# Changing a nanobody's side chains against a DUF7352 protein

The target is a DUF7352 domain-containing protein from the Caudoviricetes, the tailed viruses of bacteria and archaea. The binder is a 116-residue nanobody.

Target sequence: MTTKTVVHRVTIPFADETLVQLPGFVRALHAAPARPHIDPTETSIELWYLAIADIDEVMDVRVRVAGTGHPFTFRADHLASFLTNGGQFVWHVFVEYPLEEKLR

Starting nanobody: EVQLQASGGGLVQAGGSLRLSCAASRSTFRIVVRGWYRQAPGKQRELVASIFRKSDTKYPDSVKGRFAISRDNAENTVYLQMNSLKPEDTAVYYCNTLDMYLREFWGQGTQVTVSS

A model of the two together, with the target as the first chain:
């Protein structure tokens, strides 16, 4: 029996904050504006994440998006930055990972 | 680097039970998989139990229904409950962890001997 890892993709809203439940979640790898064949309305983000294969347990993952120059108080790891509107706007995606608070 | 310490091994008669413990030398965060492995003389090391994060467990058929992995979230400790032990379960038992960057950390082993 060998632990297998896999990269999964999910589409989430392009919003300041999204809580998403991801099976087998290990960590986020990348985020980008959803490709047109995935979301022709261009109102979503594709999120790629590393997972352990064949795991049913989900993890709540909080994704945050901030524009350049916009202050924020959340604490999270930077994941990706991307351009919209021909480069006029730059967005920064962050992921909050659960702390090991449950272990004290 | 995290240090893992497995304990609770010993000598037991067939049909008996043992509970192994694995404690980290300090709190380790971002661990995603915790596992127990065993190695008998002349054999390859084999997985006997794993737990993903809180609750998703895997067991090979050779121990399924007899062994149970669990963890205590407050104590940073993972356990292996071994029931209905057989002489074939005799081995050195090791615990390990896999973190979110896929780095593995191994404990030193504890001997389990099951007499017929």
């Amino acid at each position: 029996m060998t632990t297998k890892t896999v990269v999964h993709r999910v589409t989430i809203p392009f919003a300041d904050e999204t809580l998403v439940q991801l099976p087998g979640f290990v960590r986020a790898l990348h985020a980008a504006p959803a490709r047109p064949h995935i979301d022709p309305t261009e109102t979503s983000i594709e999120l790629w994440y590393l997972a352990i294969a064949d795991i049913d347990e989900v993890m709540d993952v909080r994704v945050r998006v901030a524009g350049t120059g916009h202050p924020f108080t959340f604490r999270a790891d930077h994941l990706a930055s991307f351009l919209t509107n021909g480069g006029q706007f730059v967005w920064h995606v962050f992921v909050e990972y659960p702390l090991e608070e449950k272990l004290r | 680097e995290v240090q893992l310490q497995a304990s609770g091994g010993g000598l037991v008669q067939a049909g008996g039970s043992l509970r192994l413990s694995c404690a980290a030398s300090r709190s380790t965060f971002r661990i995603v998989v915790r596992g127990w492995y065993r190695q008998a003389p002349g054999k390859q090391r084999e997985l006997v139990a794993s737990i993903f994060r809180k609750s998703d467990t895997k067991y090979p058929d050779s121990v399924k229904g007899r062994f149970a992995i669990s963890r205590d979230n407050a104590e940073n400790t993972v356990y292996l409950q071994m029931n209905s032990l057989k002489p074939e379960d005799t081995a050195v038992y090791y615990c390990n962890t896999l973190d979110m960057y896929l780095r593995e950390f191994w404990g030193q082993g504890t001997q389990v001997t099951v007499s017929s």

Both chains are numbered sequentially, without an antibody numbering scheme. All structures and binding outcomes here come from computation, not experiment.

The target's site combines strands and loops. It includes nonpolar V26, L50, I52, I55 and M59, accessible backbone around G24 to R27, and acidic D54, D56 and E57. The nanobody starts with CDR1 against target V26 and I52, CDR2 along the acidic loop, and CDR3 against T5, R27, L50 and Y97.

Each variant is made from the incumbent, the best design so far, and compared with it. Changes always refer to binder residues.

## Y59V

Y59V, in CDR2, leaves predicted affinity about the same. Neither tyrosine nor valine holds a steady target contact, which suggests the ring contributes little. Neighbouring binder K58 loses its hydrogen bond to the backbone of target D54 without evident cost. The starting design remains the incumbent.

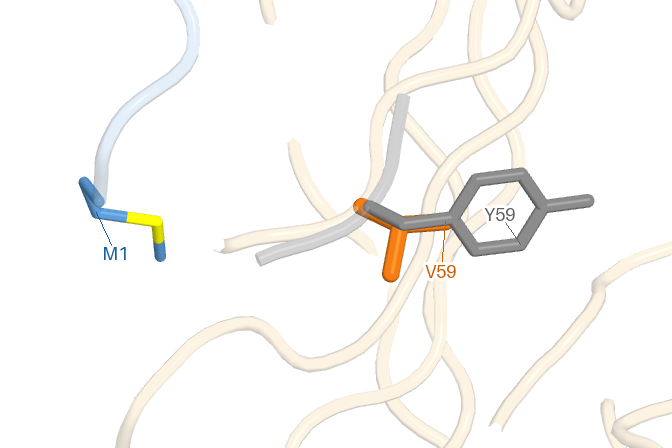
Y59V near target M1, with the old side chain gray, the new one orange and target residues blue. Only one of the repeated predictions is pictured each time, with dashes for its possible hydrogen bonds; a bond that most other predictions lack is treated as absent in the text.

## F29S

With F29S in CDR1, computed binding goes up. The phenylalanine only grazes target E100, and the serine only grazes L103, so the local contacts explain little. Elsewhere, binder K54 gains a salt bridge with target E100, while binder M100 leaves target Y97. The benefit may be indirect. This variant becomes the incumbent.

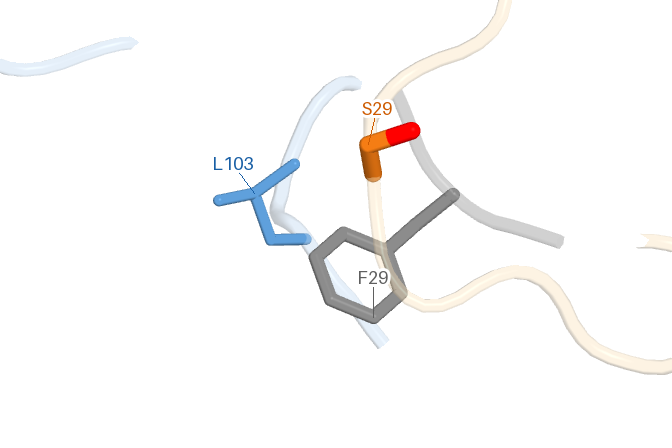
F29S near target L103, with the old binder laid onto the new pose.

## R30N, V32L and D56Q

Predicted affinity decreases sharply with R30N and V32L in CDR1 and D56Q in CDR2, and no reliable pose emerges. In the incumbent, binder R30 hydrogen-bonds to the backbone of target V26 and lies against M59 and E101, while binder V32 touches V26. Binder D56 hydrogen-bonds to the backbone of target D56 and E57. Two contact patches are disturbed at once, so no single change can be blamed.

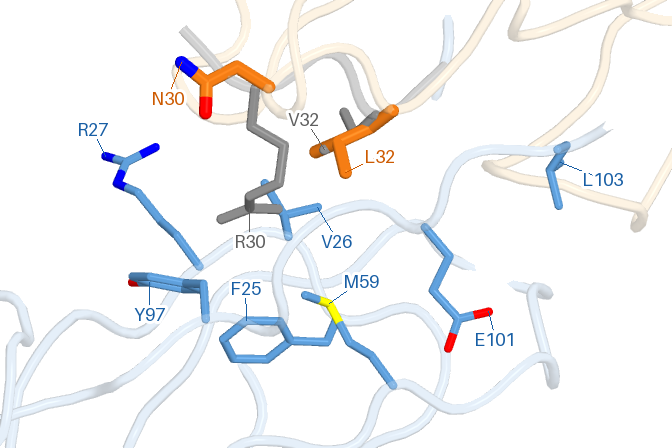
R30N and V32L among target residues including V26, M59 and E101.

## V33I, F52Y and K54E

Combining V33I in CDR1 with F52Y and K54E in CDR2 increases predicted affinity. The larger isoleucine keeps valine's contact with target I52. Tyrosine retains the ring's packing against target G24, I52, I55 and E57, and adds packing and a backbone hydrogen bond at F25, as its hydroxyl would allow.

Binder E54 keeps the backbone hydrogen bond to target E57, but trades the E100 salt bridge for a like charge near E101. Binder M100 regains target Y97. The tyrosine is a plausible source of the gain, though it is not isolated. All three changes carry forward.

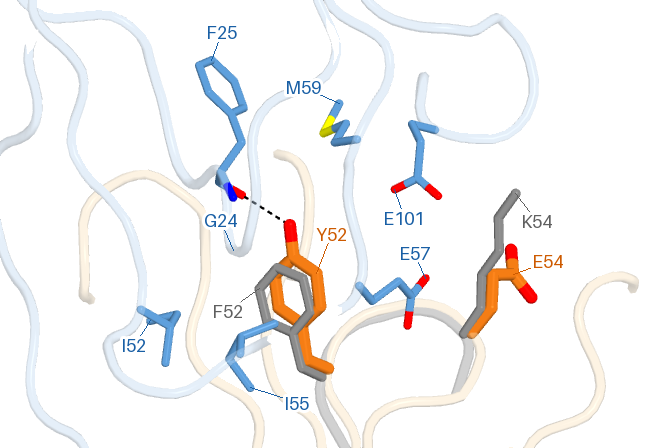
F52Y and K54E with target G24, F25, I52, I55, E57 and E101.

## Y52R

Y52R alone sends computed binding far down, leaving no dependable pose. Arginine might seem suited to nearby target E57, but the tyrosine also lies against G24, F25, I52 and I55. A flexible, charged side chain probably cannot replace a flat ring on this largely nonpolar patch. The incumbent keeps Y52.

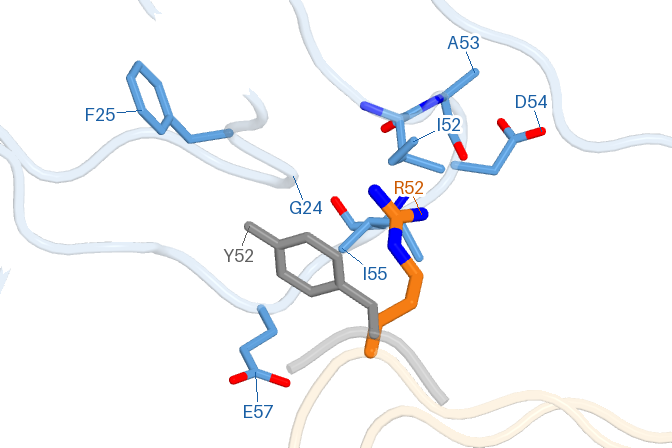
Y52R near target F25, I52, I55 and E57, with the variant laid onto the earlier pose.

## R30S, Y52F and D56K

R30S, Y52F and D56K together cause a large decrease in predicted affinity. Serine makes none of the arginine's contacts, and phenylalanine loses target F25 and E57. Lysine still lies against target I55 and E57 but lacks the aspartate's hydrogen bonds.

The pose shifts, and binder E54 and S55 lose their backbone bonds to target E57. New bonds from binder R53 and K58 do not compensate. Opposite charge seems a poor substitute for this network, although three changes share the result.

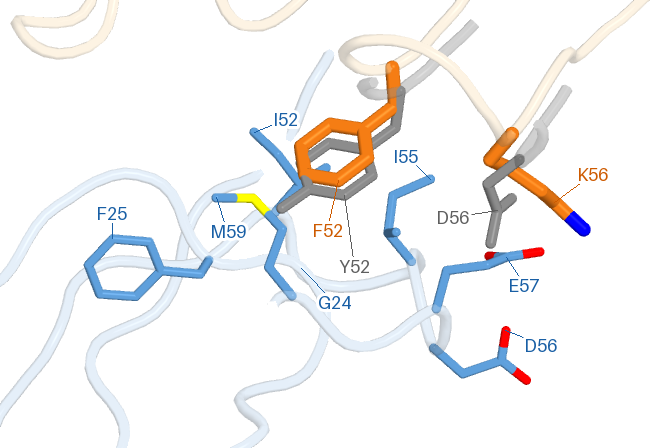
Y52F and D56K beside target residues including F25, I55, D56 and E57.

## L98N and Y101Q

Computed binding goes down steeply for the CDR3 pair L98N and Y101Q, and the complex cannot be modelled with confidence. Binder L98 only brushes target T3 and I52, whereas Y101 rests against R27. Polar amides may lose both the ring's broad contact with arginine and whatever support leucine gives the loop.

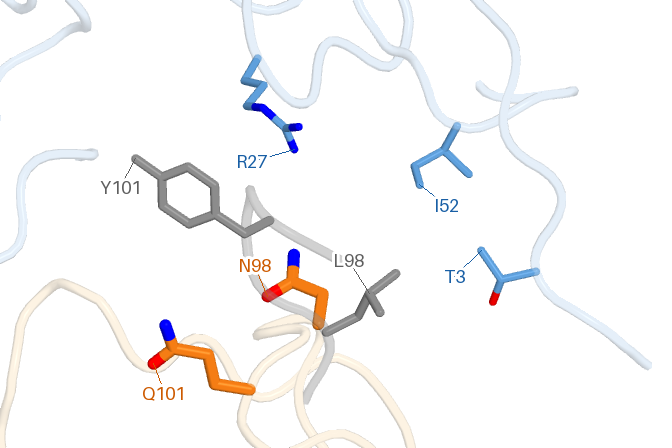
Y101Q and L98N near target T3, R27 and I52, with the variant laid onto the earlier pose.

## R26L

Predicted affinity holds roughly steady with R26L in CDR1. Packing against target R104 gives way to a faint touch on L103, suggesting that this contact with the target's C-terminal tail is dispensable. The incumbent is unchanged.

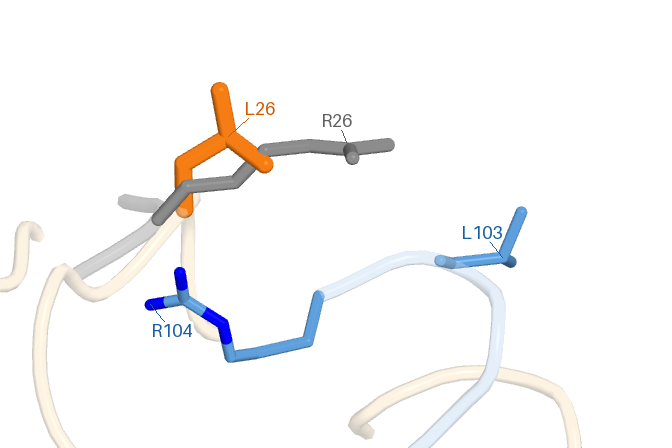
R26L beside target L103 and R104.

## R53Y, S55L and D56T

Three CDR2 changes, R53Y, S55L and D56T, decrease predicted affinity. Binder R53 forms salt bridges with target E57 and E101 and a hydrogen bond to the V58 backbone; tyrosine offers only packing, on M59 and L103. Leucine and threonine touch target E57 and I55, respectively, but their predecessors' hydrogen bonds disappear, and the pose moves. Packing appears to be a poor trade for polar bonds along this acidic edge.

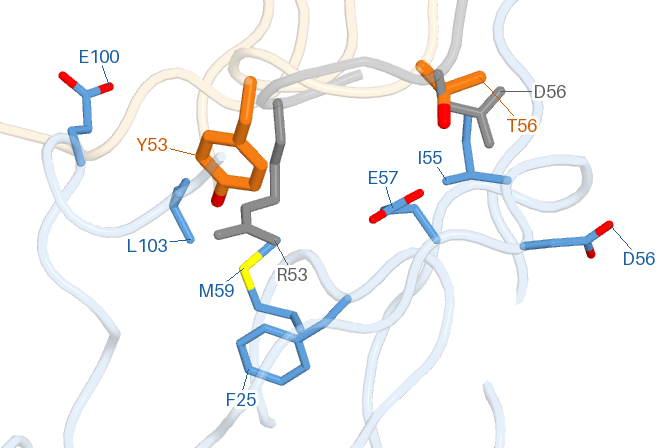
R53Y and D56T with target I55, D56, E57, M59 and L103.

## Y52D and Y101L

For Y52D with Y101L, computed binding goes down dramatically and no convincing pose is found. Aspartate removes the CDR2 ring from target F25, I52 and I55 and would bring a negative charge near E57. Leucine removes the CDR3 ring from target R27. Either loss could matter, and the pair does not separate them.

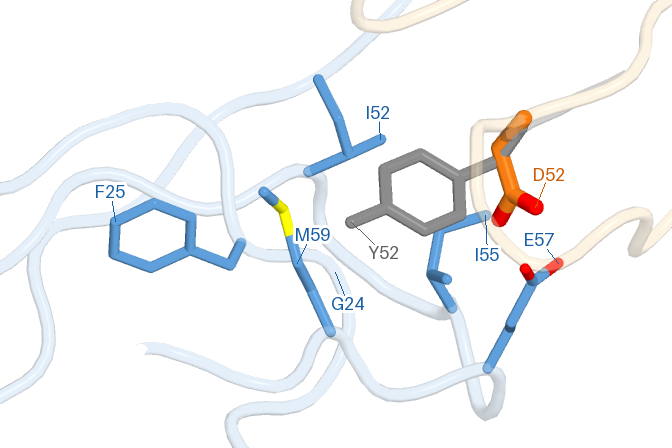
Y52D near target F25, I52, I55 and E57, with the variant laid onto the earlier pose.

## E54M and S55G

Under E54M and S55G, predicted affinity decreases. Methionine removes a like charge near target E101 and lies against E57 and M59, while glycine hardly reaches E57. Both positions lose their hydrogen bonds to E57, and in the shifted pose binder R30 leaves target V26 and M59. Glycine lacks serine's hydroxyl and may also loosen the turn that aligns the backbone.

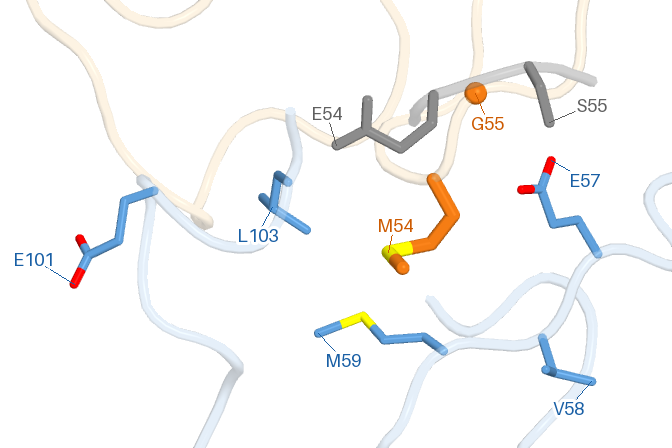
E54M and S55G near target E57, V58, M59 and E101.

## E54H, Y59V and M100R

Computed binding goes down with E54H and Y59V in CDR2 plus M100R in CDR3. Histidine keeps the backbone bond to target E57 and adds another hydrogen bond, while valine gives up a marginal touch on M1. Arginine keeps the backbone bond to target R27 and the Y97 contact, and exchanges packing on R27 for V26 and a salt bridge with D77.

These local contacts do not explain the decrease. The cost may lie in CDR1, where binder R30 loses target V26 and M59.

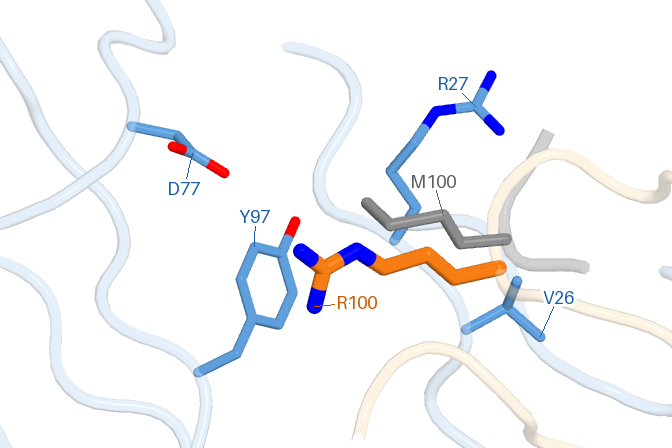
M100R with target V26, R27, D77 and Y97.

## Y52F and Y59W

Y52F with Y59W greatly decreases predicted affinity. Phenylalanine keeps most of the ring's packing but loses target F25 and its backbone hydrogen bond. Tryptophan, like tyrosine, scarcely touches target M1. The pose shifts, and binder R30 again loses target V26 and M59. The result fits a role for the Y52 hydroxyl, but the bulky tryptophan may contribute.

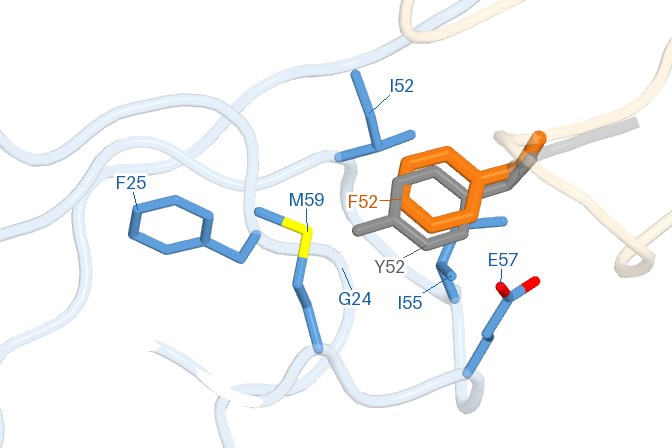
Y52F among target G24, F25, I52, I55, E57 and M59.

## R26D, E54S and S55R

R26D, E54S and S55R bring computed binding down. Aspartate loses the contact with target R104. Both CDR2 positions keep their backbone bonds to target E57, and the new serine adds a hydrogen bond. The new arginine, however, loses the old serine's side-chain bond and forms no salt bridge. The pose moves and binder R30 leaves target V26 and M59, so preserving bonds to E57 seems insufficient on its own.

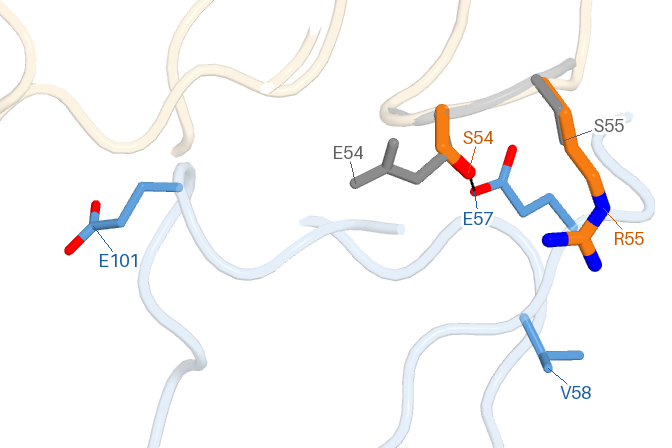
E54S and S55R beside target E57, V58 and E101.

## T28D, R30L and V32I

Predicted affinity is essentially unchanged by T28D, R30L and V32I, all in CDR1. Aspartate drops a slight contact with target L103. Leucine keeps target M59 but loses E101 and the hydrogen bond to V26, while isoleucine touches I52 as well as V26. Arginine is therefore not essential at position 30 in this combination, perhaps because extra packing offsets its loss. The incumbent stays.

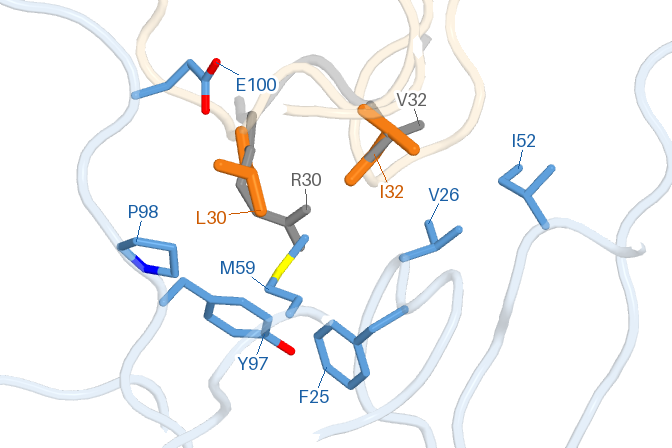
R30L and V32I with target residues including V26, I52 and M59.

## S29F and R30F

Predicted affinity increases with S29F and R30F. Position 29 returns to its original phenylalanine and has no steady target contact. Binder F30 gives up the arginine's hydrogen bond and E101 contact but lies against target V26, M59 and P98, a nonpolar cluster suited to a ring. Since serine was earlier preferred at 29, F30 is the likelier cause, though it is not tested alone. This variant becomes the incumbent.

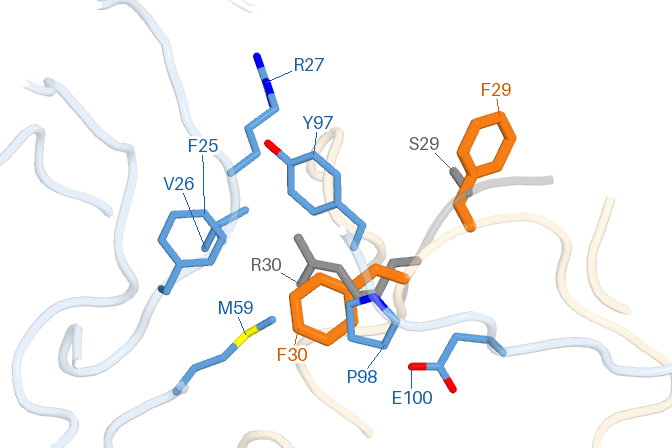
R30F and S29F near target residues including V26, M59 and P98.

## F30P and L98P

With F30P and L98P, computed binding goes down by a wide margin, and no credible pose remains. The first change removes the ring from target V26, M59 and P98; the second replaces a leucine that lightly touches T3 and I52. Proline restricts the backbone and lacks an amide hydrogen, so either loop could also be distorted. Neither change is kept.

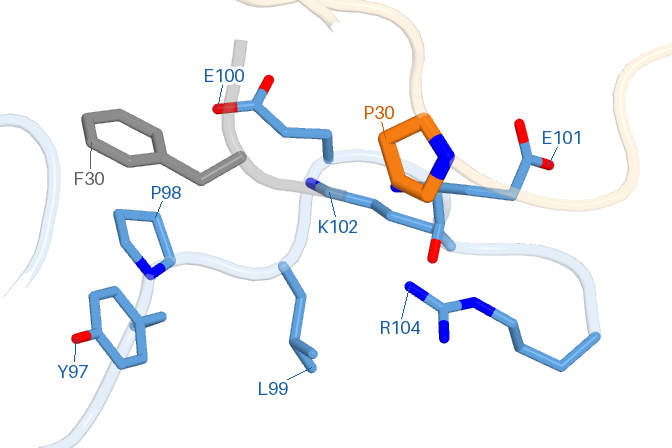
F30P near target Y97, P98 and E100, with the variant laid onto the earlier pose.

## What this target wants from a binder

The best design is the S29F and R30F variant. It differs from the start by R30F, V33I, F52Y and K54E, with far higher predicted affinity and a confidently modelled interface.

Final nanobody: EVQLQASGGGLVQAGGSLRLSCAASRSTFFIVIRGWYRQAPGKQRELVASIYRESDTKYPDSVKGRFAISRDNAENTVYLQMNSLKPEDTAVYYCNTLDMYLREFWGQGTQVTVSS

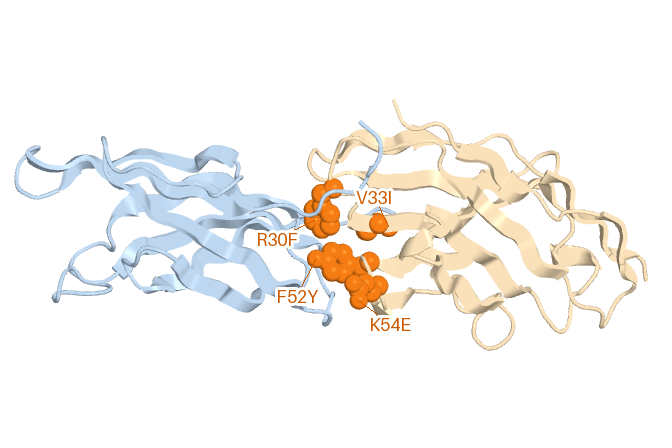
The final complex, with the target pale blue, the binder pale orange and side chains that differ from the start as orange spheres.

The predictions favor rings on the nonpolar patches: binder F30 against target V26, M59 and P98, and binder Y52 against G24, F25 and I55, with a hydrogen bond to the F25 backbone. Branched nonpolar residues at binder positions 32 and 33 cover target V26 and I52.

Along the target's acidic loop, they favor preserving CDR2's polar network. Binder R53 pairs with target E57, while binder E54, S55 and D56 hydrogen-bond to the loop despite nearby like charges. In CDR3, they favor keeping binder M100 and Y101 against target R27, with L98 retained. Binder L102 lies against target T5 and L50 but was never varied.

Binder positions 26 and 59 each tolerate the one substitution tested alone. The predictions argue against charge at position 52 and, less directly because changes came in groups, against removing the ring at 101, placing prolines at 30 and 98, or trading CDR2's hydrogen bonds for packing or opposite charge.